# Reading a minibinder's interface with Cas2

The target is the CRISPR-associated endonuclease Cas2 from the Patescibacteria group, possibly a single domain of it. The site spans helical residues and neighboring loops, mixing hydrophobic and charged side chains.

Target sequence: MLRGKSLTKEILFMAAAGPIILSTLFLPNAAQMLKPLIRWRKNWNKIDRHLIRNAIKRLNNKRLVALTQKGDNLYIEITENGKKLIKNFDYDNLILLRPKKWDKKWRLVIFDIPEKKNKERRAFSVKLKDLGFYPLQESVFIYPYDCRDEIDFVCSFLSIDHYVNYCVVDILDKKEGELRKFFNLNLS

The starting binder has 67 residues and three helices: MSSDSSRAEFLKFMYIRTAYRAYNKAKKSGDEDEFDELAEKIEDAIESGNYEEARELLQELVQKFLS

Predicted structure:
Amino acid sequence: MLRGKSLTKEILFMAAAGPIILSTLFLPNAAQMLKPLIRWRKNWNKIDRHLIRNAIKRLNNKRLVALTQKGDNLYIEITENGKKLIKNFDYDNLILLRPKKWDKKWRLVIFDIPEKKNKERRAFSVKLKDLGFYPLQESVFIYPYDCRDEIDFVCSFLSIDHYVNYCVVDILDKKEGELRKFFNLNLS
Amino acid sequence: MSSDSSRAEFLKFMYIRTAYRAYNKAKKSGDEDEFDELAEKIEDAIESGNYEEARELLQELVQKFLS
Repeated sequence: MLRGKSLTKEILFMAAAGPIILSTLFLPNAAQMLKPLIRWRKNWNKIDRHLIRNAIKRLNNKRLVALTQKGDNLYIEITENGKKLIKNFDYDNLILLRPKKWDKKWRLVIFDIPEKKNKERRAFSVKLKDLGFYPLQESVFIYPYDCRDEIDFVCSFLSIDHYVNYCVVDILDKKEGELRKFFNLNLS
Repeated sequence: MSSDSSRAEFLKFMYIRTAYRAYNKAKKSGDEDEFDELAEKIEDAIESGNYEEARELLQELVQKFLS
């Protein structure tokens, strides 16, 4: 996709936040505008207008961004293809928030995904484990912190929304001791 | 969690997604130093593997400059 084109990827993600006025990228202070985006770059002083122009051209050629005229200004706007690429990135790299204080409630993800969607069921189970869920049973996973938005995103991405329930519970049976240990609750 | 580098990369691109607009707002209000301080904390948290802290700091960035 955007292999080895770090600046190209950075501009795409910047465009995901909203339209970018193209002409400002070619002003003498364009590097100043990009400074907050490239904090992790080792070679800040090697970014120039030609690199920026080439990155935008690559994004446009791949139909990940479009150039849109609004009045006197030409804008860089993310396309539906660009949004899809970012959704794939988000899915692959999703993390769950772990707040400092636990509300002492448990989040259960319960699903009954039909055999015709077995590939999606396997992907969902793997993703839940990768996110740090504990597998209580084959189709029941548990996590101590709020993650409703993240689970909704994963289910939408896999098109399995209808088959998945997100539950918040106060009490667990005898497994609570094991779960508190697994998640390092009340120990740190 | 499957990979620390994957989590770090996700947070870096979350930052990039918001930083452009937040910096422009900070610049208009004269709060560039405040932005730079918060951005450095986010960078330090990500590099230290404190990903939950980094996400909380990103939320603070949004609240302070993009609210």

All structures and effects here are computed, and none has been confirmed by experiment. Each variant is compared with the template, the best design so far. Edited residues belong to the binder, and the residues they contact belong to the target.

## 1. E47K+V62Y

Binder E47, in helix 2, grazes target W40, while V62, in helix 3, has no stable contact. What do lysine and tyrosine change?

Prediction: The pair is advantageous and becomes the template. K47 packs against W40 and hydrogen-bonds to its backbone, which lysine's amine can do and a carboxylate cannot. Y62 finds no steady partner, so K47 is the likelier contributor.

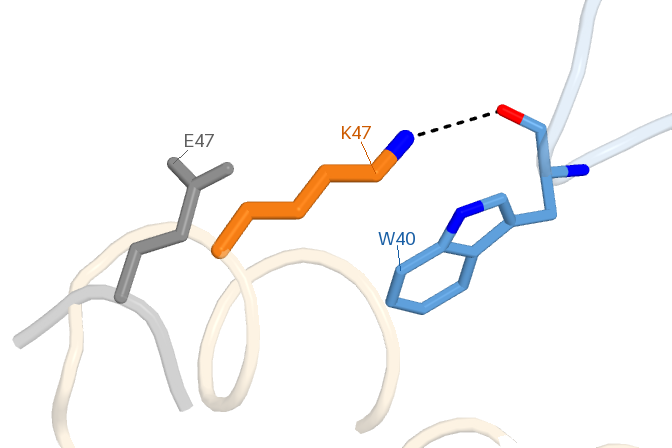
E47K beside target W40, with the old side chain gray, the new one orange and target residues blue. Throughout, dashed lines are the polar contacts of just the one model drawn; the text counts only contacts that most of the models share.

## 2. F10Y+Y23W

In helix 1, F10 lies against target F89, D90 and N93 through I95, and Y23 against Q32 and K35. How do different aromatics fare?

Prediction: The effect is strongly positive, and both edits are carried forward. Y10 keeps the same neighbors. W23 packs on K35 and P36 and hydrogen-bonds to the Q32 backbone. Its broader ring may help, but the edits' shares cannot be separated.

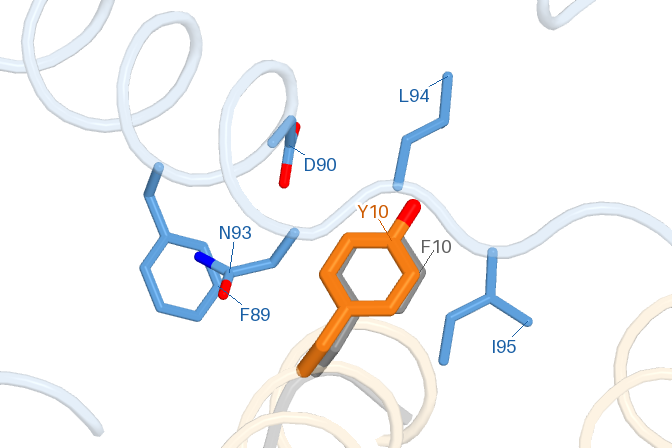
F10Y with target F89, D90, N93, L94 and I95.

## 3. R7Q+W23L+E43I+K47E

R7, in helix 1, touches target I95, and W23 meets Q32, K35 and P36. In helix 2, E43 pairs with R39, and both E43 and K47 contact W40. What happens when all four change?

Prediction: The set is tolerated, with no gain, so the template stays. Q7 keeps I95, L23 keeps P36, and I43 packs on R39 and W40. The salt bridge at 43 and hydrogen bonds at 23 and 47 vanish, perhaps offset by binder Y15's new bonds to P36 and R39.

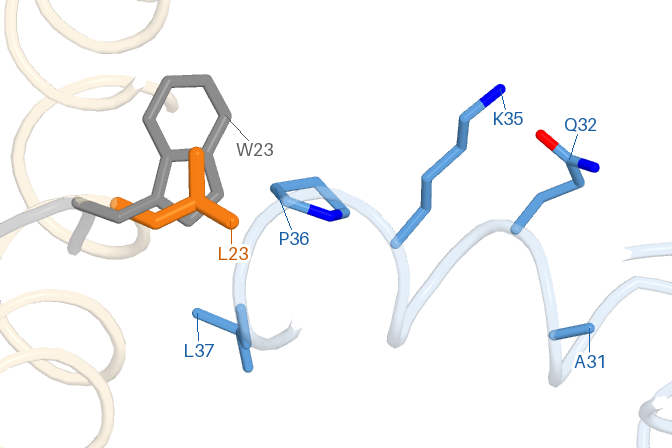
W23L near target Q32, K35, P36 and L37.

## 4. R7Y+E40D

R7 rests on target I95, and E40, in helix 2, brushes R39. What follows from a ring and a shorter acid?

Prediction: This variant is severely damaging. Y7 reaches L97 as well as I95, and D40 forms a salt bridge with R39. However, binder Y10 loses F89 and I95, and binder L11 loses I95, suggesting that the new ring displaces its neighbors.

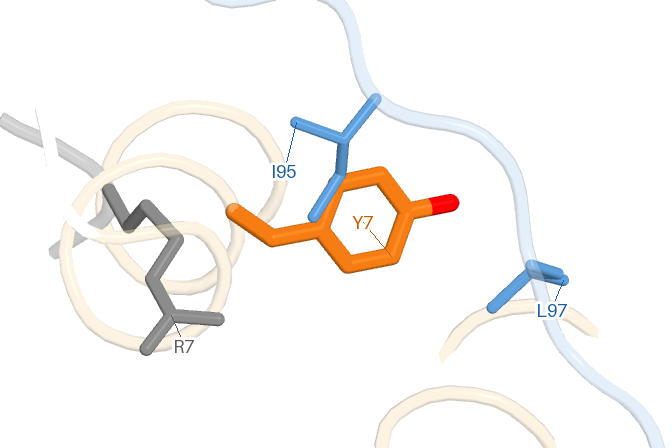
R7Y with target I95 and L97.

## 5. M1L+K12V+Y15M+D36W

Terminal M1 has no steady partner. In helix 1, K12 bonds to target S6 and E10 and, like Y15, touches W40. D36, in helix 2, pairs with K35 and R39. How do hydrophobic replacements compare?

Prediction: The effect is strongly negative. V12 and M15 retain W40, L1 grazes D92, and W36 packs on Q32, K35 and P36. The salt bridges from 12 and 36 are gone, and greasy contact probably compensates poorly on this charged surface.

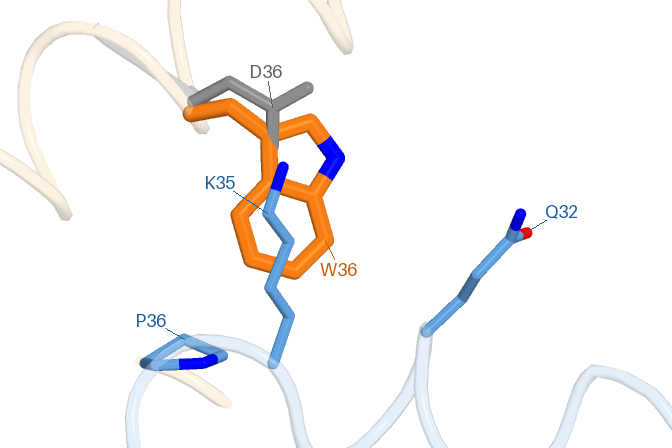
D36W near target Q32, K35 and P36, with the old binder laid onto the new pose.

## 6. Y10F+W23L+E43A+K47E

Y10 spans target F89, D90 and N93 through I95, W23 meets Q32, K35 and P36, and E43 and K47 cover R39 and W40. Where does this combination lead?

Prediction: It does heavy damage. F10 loses F89 and D90, and A43 loses W40 and its salt bridge, although E47 now pairs with R39. Since W23L and K47E were tolerated in variant 3, suspicion falls on the missing hydroxyl at 10 or the small side chain at 43.

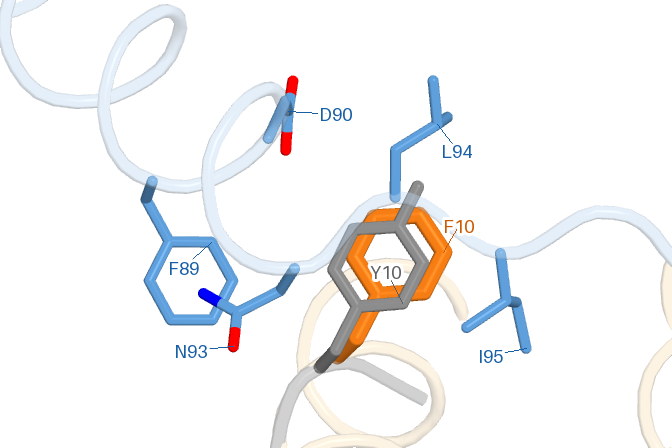
Y10F with target F89, D90, N93, L94 and I95.

## 7. W23A+E43V+K47E+R55K

W23, E43 and K47 line the target stretch from Q32 to W40. R55, in helix 3, packs on I95 and L97, bonds to the I95 backbone and pairs with E150. What do these substitutions do?

Prediction: The result is sharply negative. A23 keeps only a backbone bond to Q32, V43 only W40, and E47 nothing steady. K55 holds L97 and E150 but releases I95. Thinner packing in both regions could explain the decline.

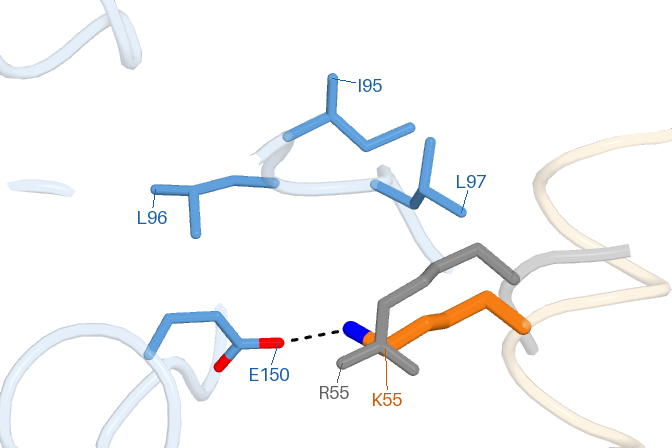
R55K with target I95, L96, L97 and E150.

## 8. Y20F+A39Q+I46S+R55L

Y20, in helix 1, touches target A17. In helix 2, A39 touches R39 and I46 touches W40, while R55 links I95, L97 and E150. How does this exchange of polar and nonpolar groups play out?

Prediction: It is very damaging. F20 moves onto M14, L34, P36 and L37, and Q39 hydrogen-bonds to R39. Those gains may be outweighed because S46 hardly reaches W40 and L55, though still packed, cannot form arginine's polar bonds.

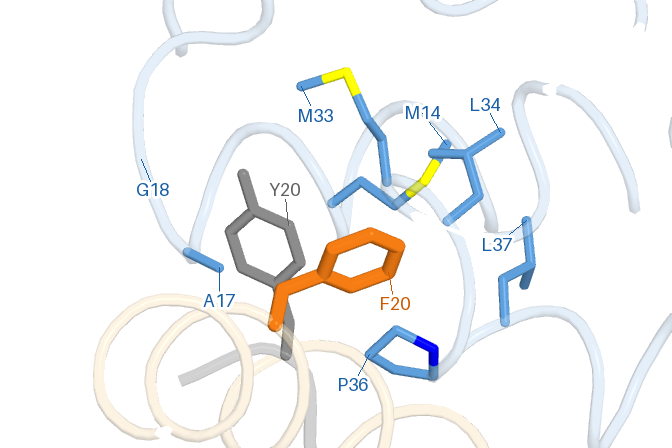
Y20F among target M14, A17, L34, P36 and L37.

## 9. F13M+R17A

In helix 1, binder F13 sits among target K9, E10, F13 and F89. R17 packs on target F13 and pairs with D90. What is the effect of methionine and alanine?

Prediction: It is strongly negative. M13 loses F89, and A17 still touches target F13 but cannot pair with D90. Either the ring or the charge, or both, may help seat this helix.

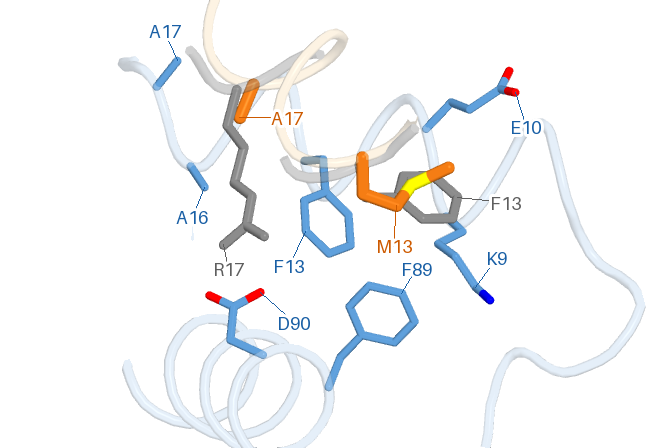
F13M and R17A near target K9, E10, F13, F89 and D90.

## 10. R17P+R55F

R17 and R55 form salt bridges with target D90 and E150, respectively. What happens with proline and phenylalanine?

Prediction: The damage is severe, and no reliable pose emerges from which to read contacts. Both charges are removed, and proline, lacking a backbone NH, may also disrupt helix 1.

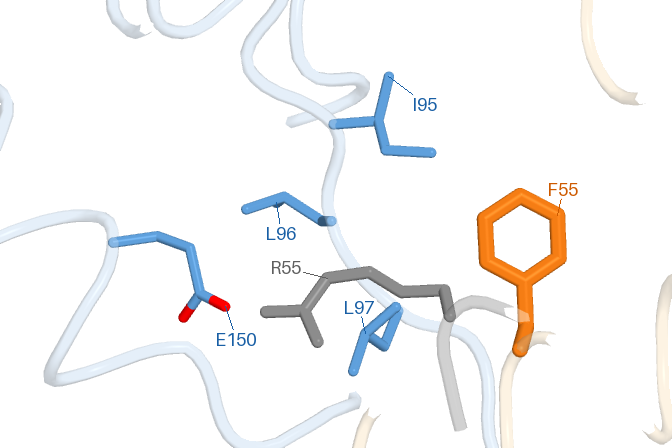
R55F with target I95, L96, L97 and E150.

## 11. Y10Q+K12R+Y20V+F35A

Y10 covers the patch from target F89 to I95, K12 meets S6, E10 and W40, Y20 touches A17, and F35, in helix 2, skims P36. How does the binder respond?

Prediction: The effect is deeply negative, leaving the binder's placement uncertain. Removing three aromatic rings could weaken both the interface and the binder's own fold, but no single edit can be blamed.

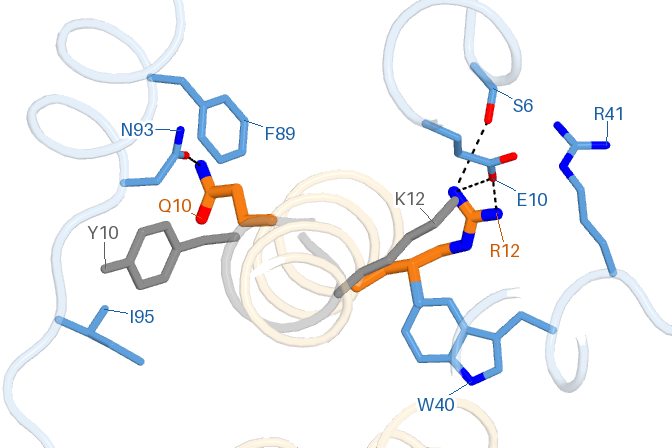
K12R and Y10Q near target S6, E10, W40, F89, N93 and I95.

## 12. R7H+R21E+E52R+R55K

In helix 1, R7 touches target I95 and R21 touches A17. In helix 3, E52 pairs with R98, and R55 holds I95, L97 and E150. What comes of redistributing charge?

Prediction: This is highly damaging. H7 keeps I95, but K55 loses it and E21 has no lasting contact. R52 lies along R98, P99 and K100, plausibly trading attraction for repulsion. Binder Y10 also loses F89 and D90.

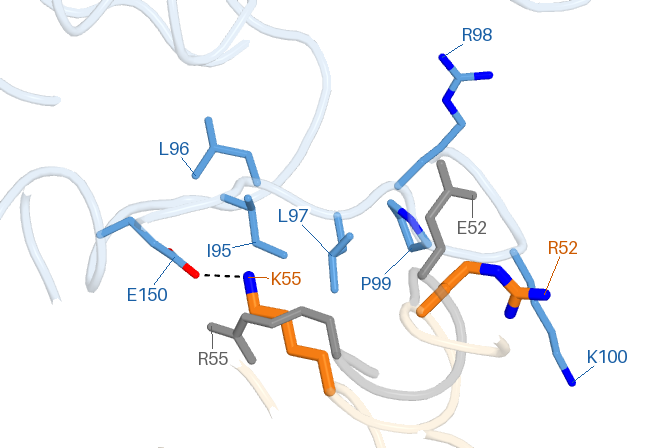
R55K and E52R with target I95 through K100 and E150.

## 13. K12A+F13R

K12 contacts target S6, E10 and W40, and binder F13 contacts K9, E10, F13 and F89. What if the positive charge moves one position along?

Prediction: The effect is strongly negative, with no trustworthy pose. Alanine cannot pair with E10, and arginine probably fits poorly between the target's aromatic rings and K9.

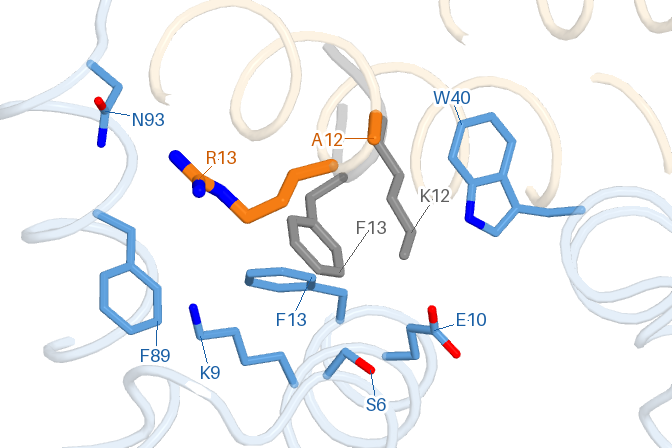
F13R and K12A near target S6, K9, E10, F13, W40 and F89.

## 14. F13Y+Y20T+D36E+E40D

Binder F13 packs on target K9, E10, F13 and F89, and Y20 on A17. D36 pairs with K35 and R39, while E40 only brushes R39. How does this set perform?

Prediction: It is advantageous and becomes the template. Y13 preserves the ring's contacts, T20 adds M14, and E36 and D40 both pair with R39. Binder Y15 gains contacts with P36, L37 and R39. A closer fit around R39 may contribute, and D40's presence here points further toward R7Y as the problem in variant 4.

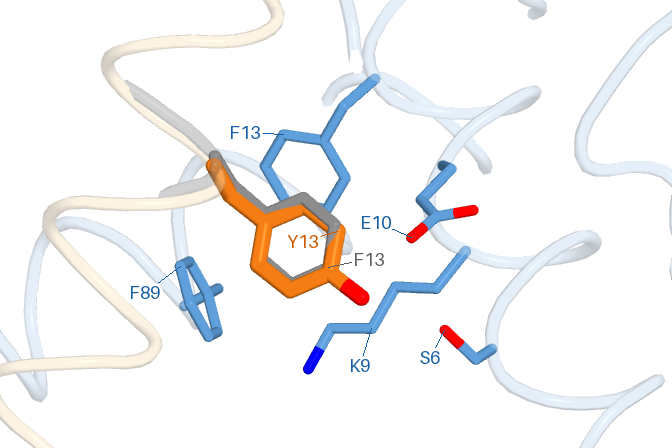
F13Y with target S6, K9, E10, F13 and F89.

## 15. E9D+R55K

E9, in helix 1, pairs with target K9, and R55 still holds I95, L97 and E150. What happens when both side chains shorten but keep their charges?

Prediction: The pair is damaging. D9 only grazes K9 and F89, apparently too short for the salt bridge. K55 retains E150, L97 and the backbone bond but stops packing on I95. Reach may matter at either position.

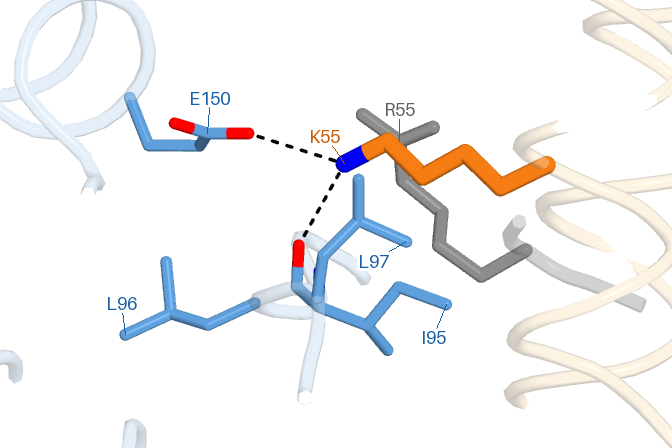
R55K beside target I95, L96, L97 and E150.

## 16. W23S+E43V

W23 now packs on target P36 and L37, while E43 pairs with R39 and touches W40. How do smaller residues compare?

Prediction: They are tolerated without improvement, so the template stays. S23 hydrogen-bonds to Q32 and keeps P36, and V43 packs on R39 and W40. These contacts may offset the lost ring and salt bridge.

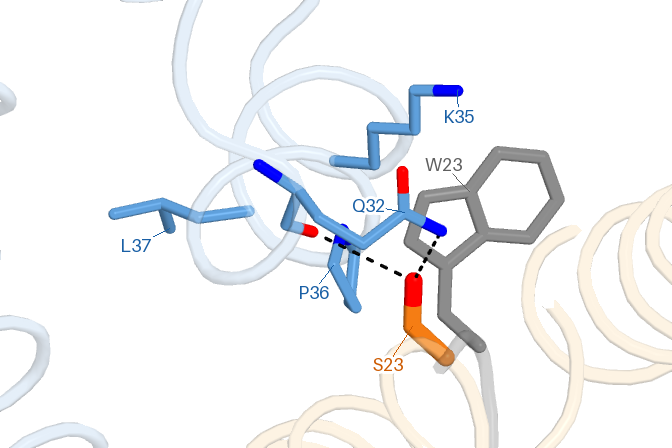
W23S with target Q32, K35, P36 and L37.

## What this target favors

Variant 14 is the best design, predicted to be far better than the start. It carries F10Y+F13Y+Y20T+Y23W+D36E+E40D+E47K+V62Y.

Final sequence: MSSDSSRAEYLKYMYIRTATRAWNKAKKSGDEDEFEELADKIEDAIKSGNYEEARELLQELYQKFLS

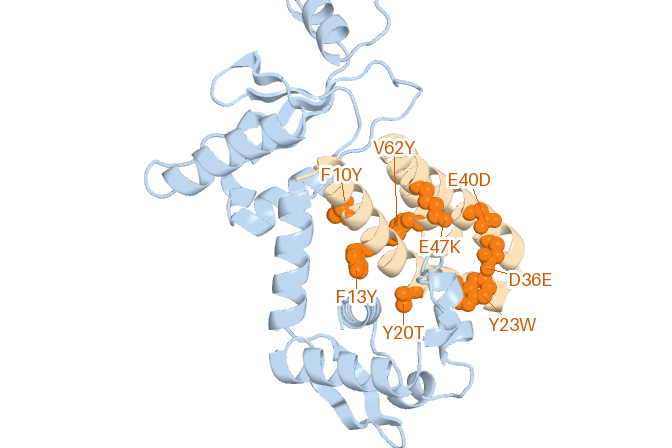
The final complex, with the target pale blue, the binder pale orange and side chains that differ from the start as orange spheres.

Because edits came in groups, each position's preference is an inference. The predictions favor aromatic rings on helix 1: binder Y10 against target F89, D90 and N93 through I95, and binder Y13 against target K9, E10, F13 and F89. Around them, they favor long, complementary charges, with binder E9, K12 and R17 facing target K9, E10 and D90.

On helix 2, they favor acids at 36 and 40 toward target R39, and hydrophobic bulk at 46 against target W40, which binder Y15 also covers. On helix 3, they favor E52 near target R98, and R55, which combines packing on target I95 and L97 with a salt bridge to E150.

Binder positions 23, 43 and 47 are more permissive, though variants with alanine at 23 or 43 fare badly. The predictions discourage removing the rings at 10 and 13, shortening or neutralizing the charged residues at 9, 12, 17 and 55, and placing tyrosine at 7, proline at 17 or a positive charge at 52.